# Designing a nanobody against a DUF3558 domain-containing protein

The target, a DUF3558 domain-containing protein from Pseudonocardiaceae: MMRRTTLPVLAAAAAILIAGCSEKSPGRPSSVATADSGTTRTPGTTGSSSAKGDLNPERYADKPCELLKPAQLSGLGSFKAPESDKGVLGPSCTWYAQKVLEGTTYEVTVVTDGTRFPDMVSNTKDEPVFREAEVAGYRAVSSDGTDGKGNCGTSVEVTGAGGWFLLQASVENKKSPDYTDTCATTEKVAALVVQNLKG

The starting nanobody, numbered sequentially rather than by an antibody scheme: QVQLVESGGGLVQAGDSLRLSCAASGLTPGLYAMGWFRQAPGREREFVASITSNGETTYGTDSVKGRFAISRDNAKNTMYLQMNSLKPEDTAVYYCAAKSLLRMGDEYYYWGQGTQVTVSS

Co-folded model of the target and the binder:
């Protein structure tokens, strides 16, 4: 069985990259000034089945590592200490597997750069792995630029205006149950993030 | 489909400047990081510079930093490399590359065909 025949040699050279900037972003604005505007808002959702209700992932922008709870993480594997970062798309948290050659690594990103979910869908619909999904009642897309084995990202639309978050996984262990269909894993873990966004 | 097309290479003398362009199509600028790589004959491809969609830059070596400037115009979906004070050792094929921000890892999967830069002494 020869499965390693077509990898471009150049991909290995790309390992050097973009040392992202540090996470030293300015803090979020104080929450003090906006308290009374909440009283003018009524729930816009009339029925849960016809409108799923907007979630607000941006309330986790300064604490993205709270988007997965320790109990949820212990059910997913063993991890190093979580690492938060500013990220180009927005604030993110990475849970590296304790042993990267054995376990699955996850990253969640709160998308705040202004990119909307339809733009992401338009850009990924022609990728070799692209599928629509429903994650905990929310529209989602899972995609990967290669074959979805060992890597996938699930993007979940959580506002009517196209706000979304991204859940990614990386699996180096080909014997892991997460390897063959990594998008199934990212969809499952994205559902946990939705659960946490709901409260 | 993502396509990357380099232009602006050529033959110049030491001390001259060149500006390389990379026109991208089939990508949403906010979803990709872009970079320049180069390969001289008989050598490994090396990283020159990269730029995120929000303009944050990284350079490969000190000799490139300060002589080369990477920039990006997201409205035109085009990346540039301004190369000043060119030296014979800058002679190489220069490649434009792009990396999806929707995938974990540092690998660049999209590559242009390259443009030749030759610096005579």
């Amino acid at each position: 069985m020869m499965r390693r025949t077509t990898l471009p040699v150049l991909a290995a050279a790309a390992a050097i990259l973009i040392a992202g900037c540090s996470e030293k972003s300015p803090g979020r604005p104080s929450s003090v000034a906006t308290a009374d505007s909440g009283t003018t808002r009524t729930p816009g959702t009339t029925g849960s089945s016809s409108a799923k209700g907007d979630l607000n992932p941006e309330r986790y922008a300064d604490k993205p590592c709270e988007l997965l709870k320790p109990a949820q993480l212990s059910g997913l594997g063993s991890f190093k200490a979580p690492e938060s970062d500013k990220g180009v798309l927005g604030p993110s948290c990475t849970w590296y597997a304790q042993k990267v050659l054995e376990g699955t690594t996850y990253e969640v990103t709160v998308v705040t750069d202004g990119t909307r979910f339809p733009d992401m869908v338009s850009n990924t619909k022609d990728e070799p792995v692209f599928r629509e999904a429903e994650v905990a009642g929310y529209r989602a897309v899972s995609s990967d630029g290669t074959d979805g084995k060992g890597n996938c990202g699930t993007s979940v639309e959580v506002t009517g205006a196209g706000g979304w978050f991204l859940l990614q996984a990386s699996v180096e262990n080909k014997k892991s149950p997460d390897y063959t269909d990594t998008c199934a894993t990212t969809e499952k873990v994205a559902a946990l993030v939705v659960q946490n966004l709901k409260g | 489909q993502v396509q990357l097309v380099e232009s602006g290479g050529g033959l110049v003398q030491a001390g001259d400047s060149l500006r390389l362009s990379c026109a991208a199509s089939g990508l949403t600028p906010g979803l990709y990081a872009m970079g320049w790589f180069r390969q001289a004959p008989g050598r490994e491809r090396e990283f020159v510079a990269s730029i995120t969609s929000n303009g944050e830059t990284t350079y490969g070596t000190d000799s490139v930093k300060g002589r080369f400037a990477i920039s990006r115009d997201n409205a035109k979906n085009t990346m540039y490399l301004q190369m000043n004070s060119l030296k014979p050792e800058d002679t190489a094929v220069y490649y434009c590359a792009a990396k999806s921000l929707l995938r974990m890892g540092d690998e660049y999967y999209y590559w242009g065909q390259g443009t030749q830069v030759t610096v005579s002494s």

Every structure and every verdict on binding here comes from computation, not from measurement.

## 1. Leu27Ala

Is Leu27Ala bad news for binding? No, the prediction is neutral, and the starting design remains the reference, the best design so far. In the binder's CDR1, leucine and alanine both only graze the target's Asn123, so the longer side chain probably contributes little.

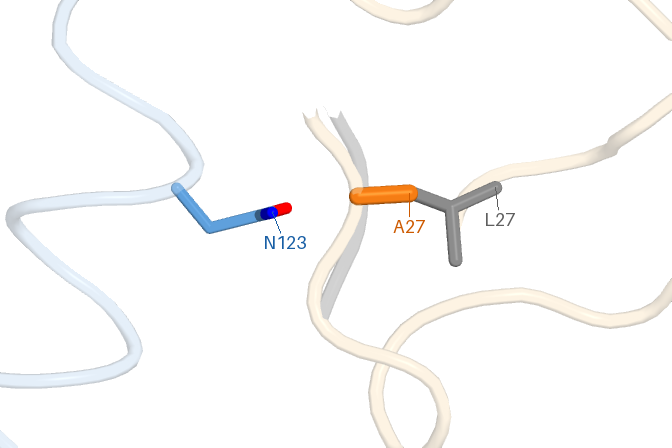
Leu27Ala near Asn123, with the old side chain in gray, the new one in orange and target residues in blue. Each close-up shows one of several predicted models, with close polar atoms joined by dashes; the text follows the consensus of the predictions, so the two can differ.

## 2. Glu107Phe+Tyr109Leu

Does Glu107Phe+Tyr109Leu strengthen the binder's hold? Yes, predicted binding improves, and this variant becomes the reference. In CDR3, Glu107 has no lasting contact, whereas phenylalanine rests against the target's Thr146. Tyr109 lay against that threonine, and its leucine replacement settles on neighboring Gly145. Covering more of this target loop with nonpolar side chains may help, but neither mutation can be credited alone.

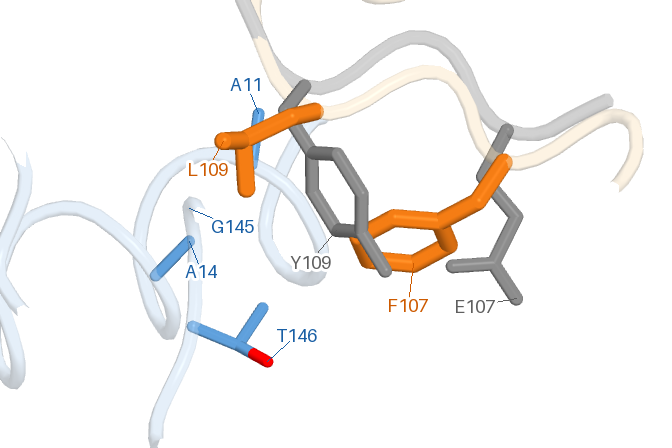
Glu107Phe+Tyr109Leu with the target's Ala11, Ala14, Gly145 and Thr146.

## 3. Leu109Asn

Would the Leu109Asn variant lose its grip? No, its predicted grip is about the same, and the reference stands. Asparagine gives up leucine's packing against the target's Gly145, only brushing it and Glu127. As the binder resettles, its Leu31, Asn54 and Leu102 gain contacts with the target's Trp164, Val88 and Thr124, respectively, while its Leu101 leaves Leu89. These changes may offset one another.

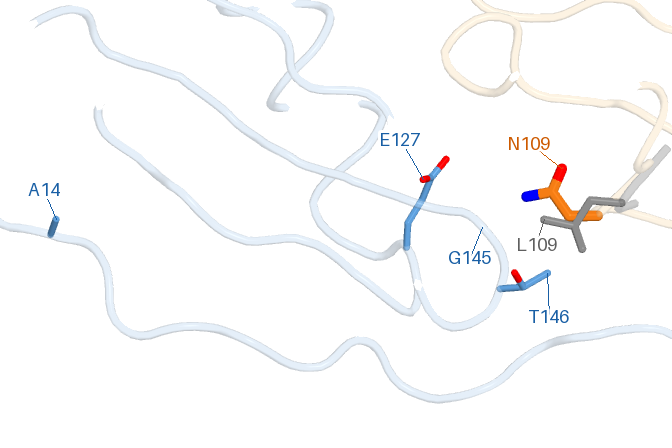
Leu109Asn with the target's Glu127, Gly145 and Thr146.

## 4. Ala33Val

Is Ala33Val likely to hurt the interaction? No, it is predicted to help, and it joins the reference. Neither side chain at this CDR1 position holds a contact with the target, so the effect looks indirect. The bulkier valine may brace the loop: the binder sits differently, and its nearby Leu31 gains packing against the target's Trp164.

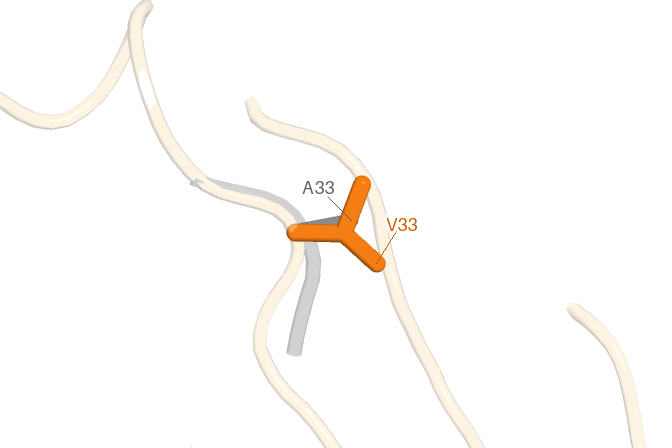
Ala33Val, with no target residue close enough to be drawn.

## 5. Tyr108Leu

Does Tyr108Leu outperform the reference? No, it is predicted to underperform and is dropped. Tyr108 in CDR3 has no consistent target contact, while leucine reaches the target's Gly145. But the binder's Leu109 loses Gly145, its Phe107 loses Thr146, and its Met104 loses Thr105. The tyrosine may support the loop shape that positions these neighbors.

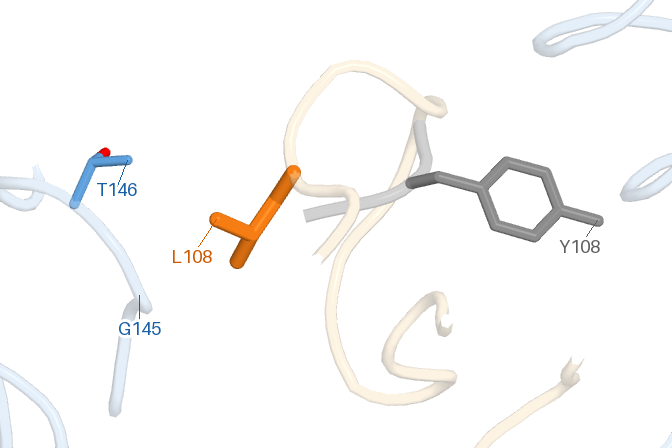
Overlay of Tyr108Leu beside the target's Gly145 and Thr146.

## 6. Thr28Ile+Asn54Ser

Is Thr28Ile+Asn54Ser an improvement or a regression? Neither, by prediction, so the reference is unchanged. Thr28 in CDR1 makes hydrogen bonds, one involving backbone, to Asn123 on a target helix. Isoleucine trades them for packing against Asp119 and Asn123, perhaps an even exchange. In CDR2, both residues at position 54 only skim the target's Val88.

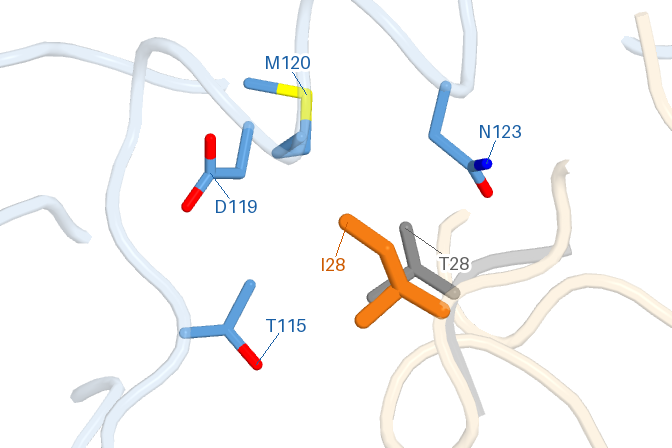
Thr28Ile with the target's Thr115, Asp119, Met120 and Asn123.

## 7. Tyr32Gln

Does Tyr32Gln spell trouble? Yes, predicted binding suffers badly, and the variant is set aside. Tyr32 in CDR1 forms a hydrogen bond to the target's Asn123, but the glutamine variant cannot be placed reliably on the target. Glutamine can also form hydrogen bonds, so the reach and rigid ring of tyrosine probably matter.

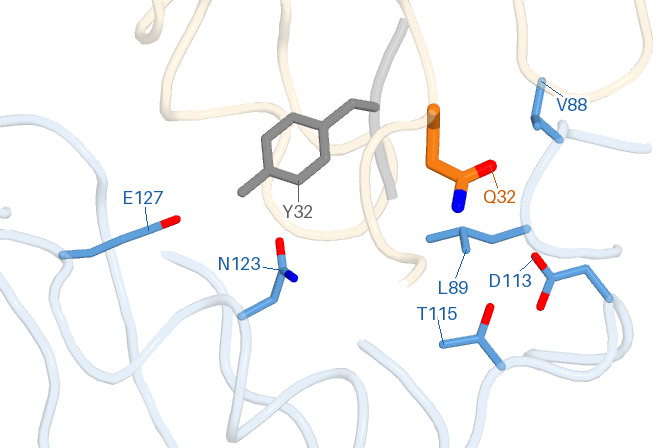
Overlay of Tyr32Gln among the target's Val88, Leu89, Asn123 and Glu127.

## 8. Arg103Thr+Phe107Gln

Does Arg103Thr+Phe107Gln tighten the hold? No, modelled binding stays roughly where it was, and the reference is kept. Arg103 in CDR3 forms a salt bridge with the target's Asp144, hydrogen-bonds to Thr146 and lies against Asn151. Threonine instead nestles against Asp144 and Cys152, with a backbone hydrogen bond to Gln168. At binder position 107, glutamine retains only faint contact with Thr146. In this combination, at least, the salt bridge appears replaceable.

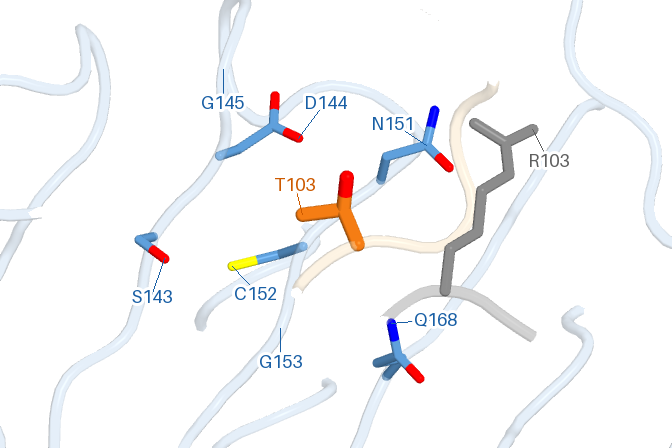
Arg103Thr with the target's Asp144, Asn151, Cys152 and Gln168.

## 9. Gly30Leu+Asp106His

Would Gly30Leu+Asp106His loosen the grip? Yes, the predicted grip is far weaker, and both mutations are discarded. Gly30 in CDR1 lightly touches the target's Val88, Leu89, Asp113 and Thr115, and leucine still brushes the last three. In CDR3, histidine loses Asp106's slight contact with the target's Met2. These small differences do not explain the drop. CDR1 may need glycine's size or flexibility, though either mutation could be responsible.

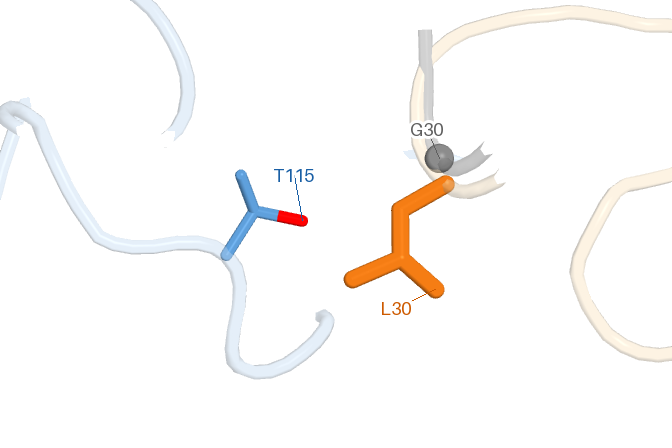
Overlay of Gly30Leu beside the target's Thr115.

## 10. Leu27Asn+Leu101Pro

Might Leu27Asn+Leu101Pro harm the interaction? Yes, the predicted harm is large, so the reference stays. No trustworthy bound arrangement emerges. Leu27 only grazes the target, but Leu101 in CDR3 lies against the target's Val88 and Leu89 and makes a backbone hydrogen bond to Gln168. Proline shortens that nonpolar reach and constrains the backbone. Since position 27 accepted alanine, the proline is the likelier cause, though it is not tested alone.

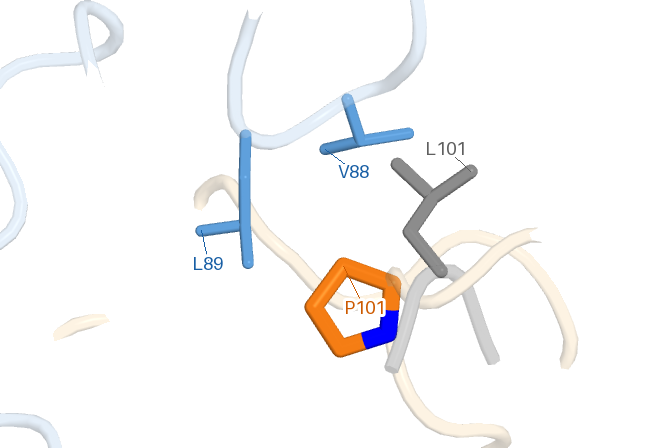
Leu101Pro beside the target's Val88 and Leu89.

## 11. Leu31Glu

Is it correct that Leu31Glu beats the reference? No, it is predicted to fall far short and is rejected. Leu31 in CDR1 fits among the target's Thr115, Met120, Asn123 and Trp164, whereas the glutamate variant has no dependable placement. Pressing a charge into this largely nonpolar patch would probably strip away its water with little in return.

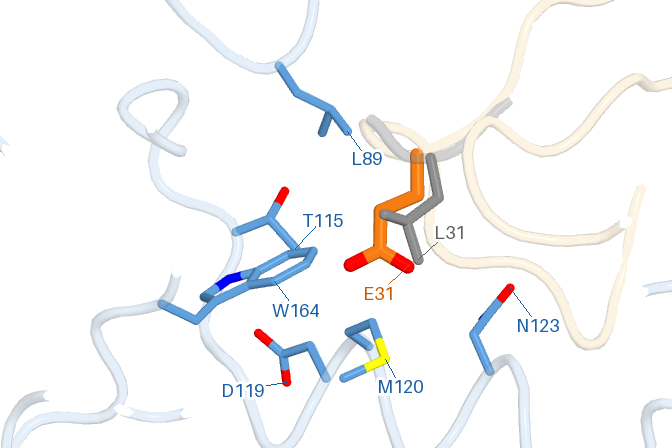
Overlay of Leu31Glu among the target's Thr115, Met120, Asn123 and Trp164.

## 12. Gly26Pro+Phe107Glu

For binding, is Gly26Pro+Phe107Glu a step forward or back? It is a predicted step forward and becomes the reference. Proline in CDR1 grazes the target's Asn123 just as glycine did, while restoring the binder's Glu107 gives up contact with Thr146. The binder repositions: its Leu109 picks up Thr146, its Tyr110 hydrogen-bonds to Glu127, and its Leu31 exchanges Thr115 for Leu89. Proline may stiffen CDR1 usefully, but the two mutations cannot be separated.

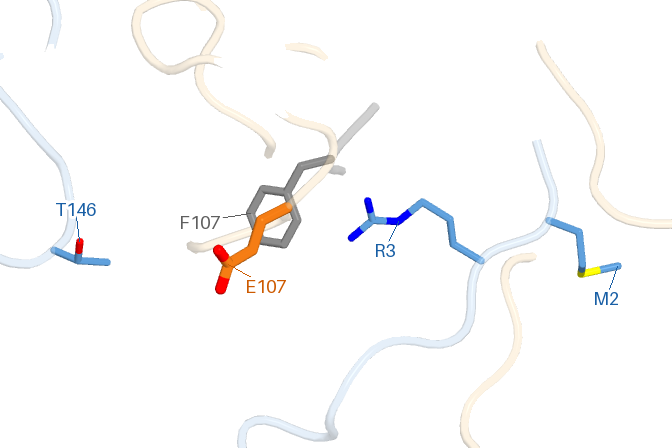
Phe107Glu with the target's Met2, Arg3 and Thr146.

## 13. Tyr59Lys+Leu109Trp

Is Tyr59Lys+Leu109Trp bad news? Yes, predicted binding falls sharply, and neither mutation is kept. Position 59 in CDR2 has no stable contact either way. Leu109 covers the target's Gly145 and Thr146, while tryptophan merely brushes Leu10. The binder's Tyr108 takes over Thr146, and its Tyr110 loses packing against Glu127. Tryptophan may be too bulky here, although an indirect effect of the lysine remains possible.

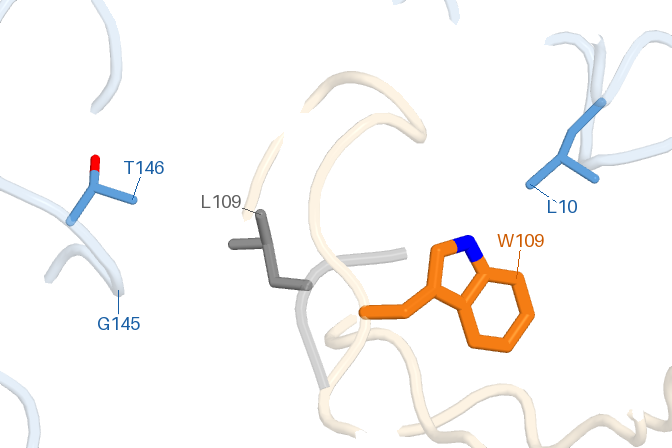
Leu109Trp with the target's Leu10, Gly145 and Thr146.

## 14. Leu102Pro+Arg103Leu

Does Leu102Pro+Arg103Leu strengthen binding? No, it is predicted to weaken it greatly, leaving the reference in place. The variant yields no convincing complex. Leu102 in CDR3 sits against the target's Met120, Trp164 and Leu166, with a backbone hydrogen bond to Gln168, and proline could disrupt both roles. Arg103's salt bridge to the target's Asp144 is also removed, but an earlier variant managed without it, so suspicion falls more on the proline.

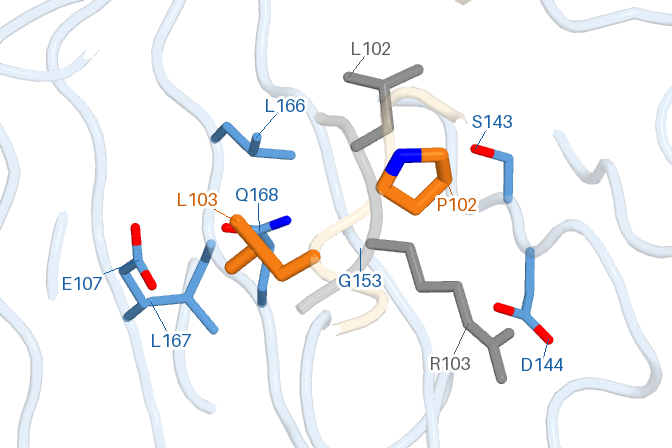
Overlay of Leu102Pro+Arg103Leu near the target's Asp144, Leu166 and Gln168.

## 15. Leu31Ser

Would the binder lose grip with Leu31Ser? Yes, the predicted loss is large, and leucine stays. Where leucine meets the target's Leu89, Met120, Asn123 and Trp164, serine only skims Leu89. The binder's Thr28 and Tyr32 also lose contacts with Asn123, and its Tyr110 loses packing against Glu127. Avoiding a charge is apparently not enough: this spot seems to need nonpolar bulk, which may also anchor the neighboring residues.

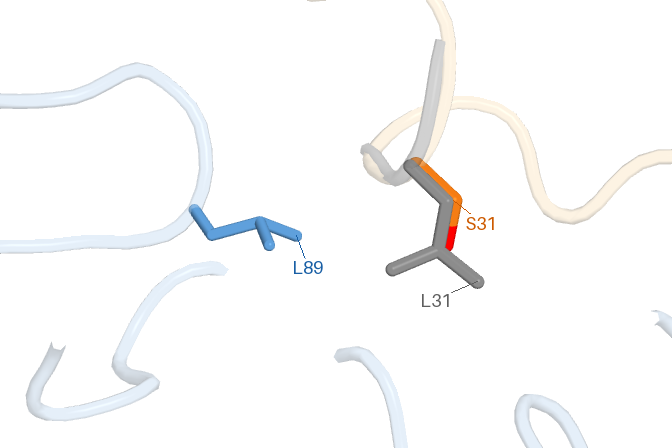
Overlay of Leu31Ser beside the target's Leu89.

## 16. Leu27Ser

Is Leu27Ser likely to damage the interaction? No, it is expected to stay about the same, and the reference is retained. Serine loses only a glancing contact with the target's Asn123. Together with the alanine result, this suggests that binder position 27 is peripheral.

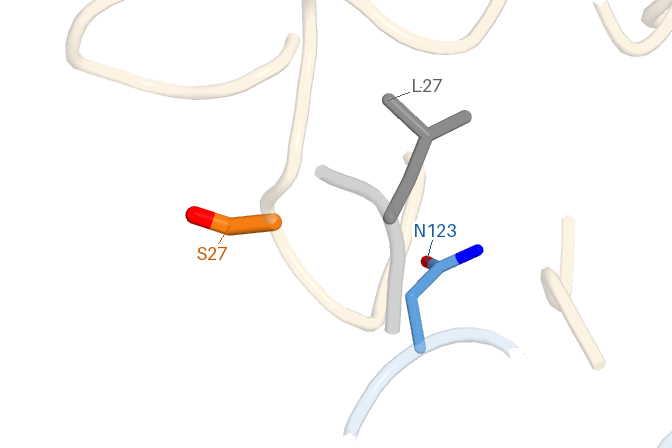
Leu27Ser near the target's Asn123.

## 17. Tyr32Met

Does Tyr32Met do better than the reference? No, it is predicted to do worse and is not adopted. Tyr32 both hydrogen-bonds to the target's Asn123 and leans against it, and methionine keeps neither interaction. With polar glutamine and nonpolar methionine both falling short, the position seems to favor tyrosine's combination of ring and hydroxyl.

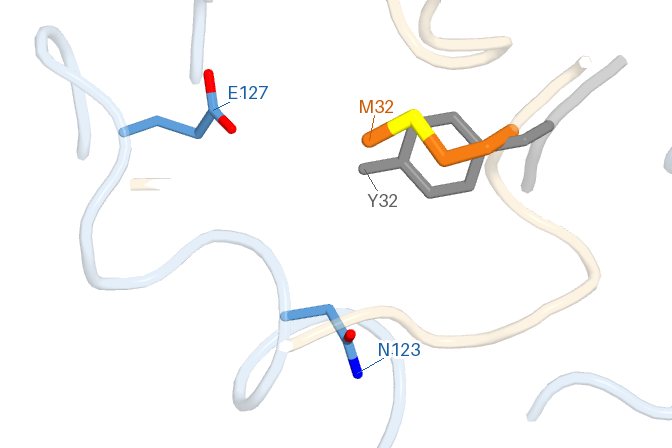
Tyr32Met with the target's Asn123 and Glu127.

## 18. Leu31Lys+Arg103Gly

Is Leu31Lys+Arg103Gly an improvement or a regression? It is a large predicted regression, with no credible bound position, and the reference holds. Lysine brings a charge to where Leu31 meets the target's Met120 and Trp164, while glycine removes the side chain that engages Asp144, Thr146 and Asn151. The glutamate and serine results make position 31 a likely cause, but the glycine may contribute too.

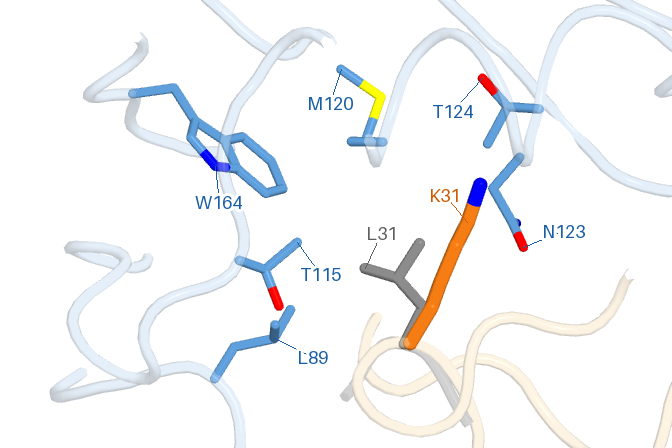
Overlay of Leu31Lys among the target's Leu89, Met120, Asn123 and Trp164.

## What this target wants from a binder

The best design is variant 12, which carries Gly26Pro+Ala33Val+Tyr109Leu, with the binder's Glu107 back as it began. It has a confidently modelled interface and is predicted to bind far better than the start.

Its sequence: QVQLVESGGGLVQAGDSLRLSCAASPLTPGLYVMGWFRQAPGREREFVASITSNGETTYGTDSVKGRFAISRDNAKNTMYLQMNSLKPEDTAVYYCAAKSLLRMGDEYLYWGQGTQVTVSS

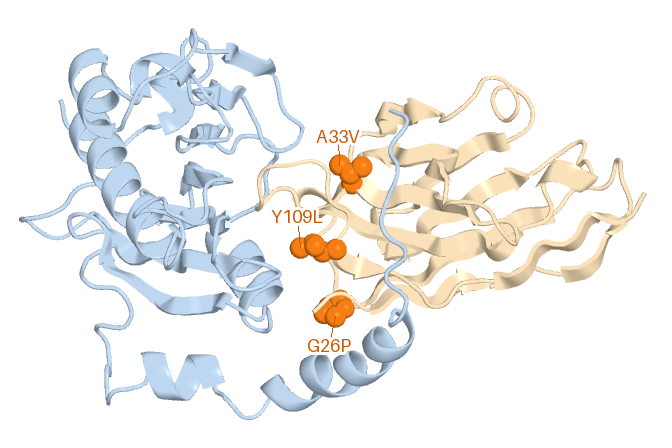
The final complex, with the target in pale blue, the binder in pale orange and side chains that differ from the start as orange spheres.

The predictions favor a nonpolar core. The binder's Leu31 and Leu102 share the target's Met120 and Trp164, while its Leu101 covers Val88 and Leu89. Backbone hydrogen bonds tie both CDR3 leucines to the target's Gln168. The binder's Met104 lies across target strand residues 105–107 and 168–170, and its Thr52 meets Val88, though neither was varied.

Around that core, they favor tyrosine at binder position 32 to engage the target's Asn123, and modelled Tyr110 bonds to the target's Glu127. The binder's Thr28 and Arg103 add polar contacts but proved replaceable in paired mutations. Leucine at binder position 109 suits the target's Gly145 and Thr146, though asparagine is tolerated, and position 27 accepts small side chains. Val33, Tyr108 and possibly Pro26 seem to help by shaping the binder's loops.

The predictions argue against charged or small polar residues at binder position 31, and against replacing Tyr32 or Tyr108. With less certainty, because each came with a second mutation, they also discourage proline at 101 or 102, tryptophan at 109 and leucine at 30.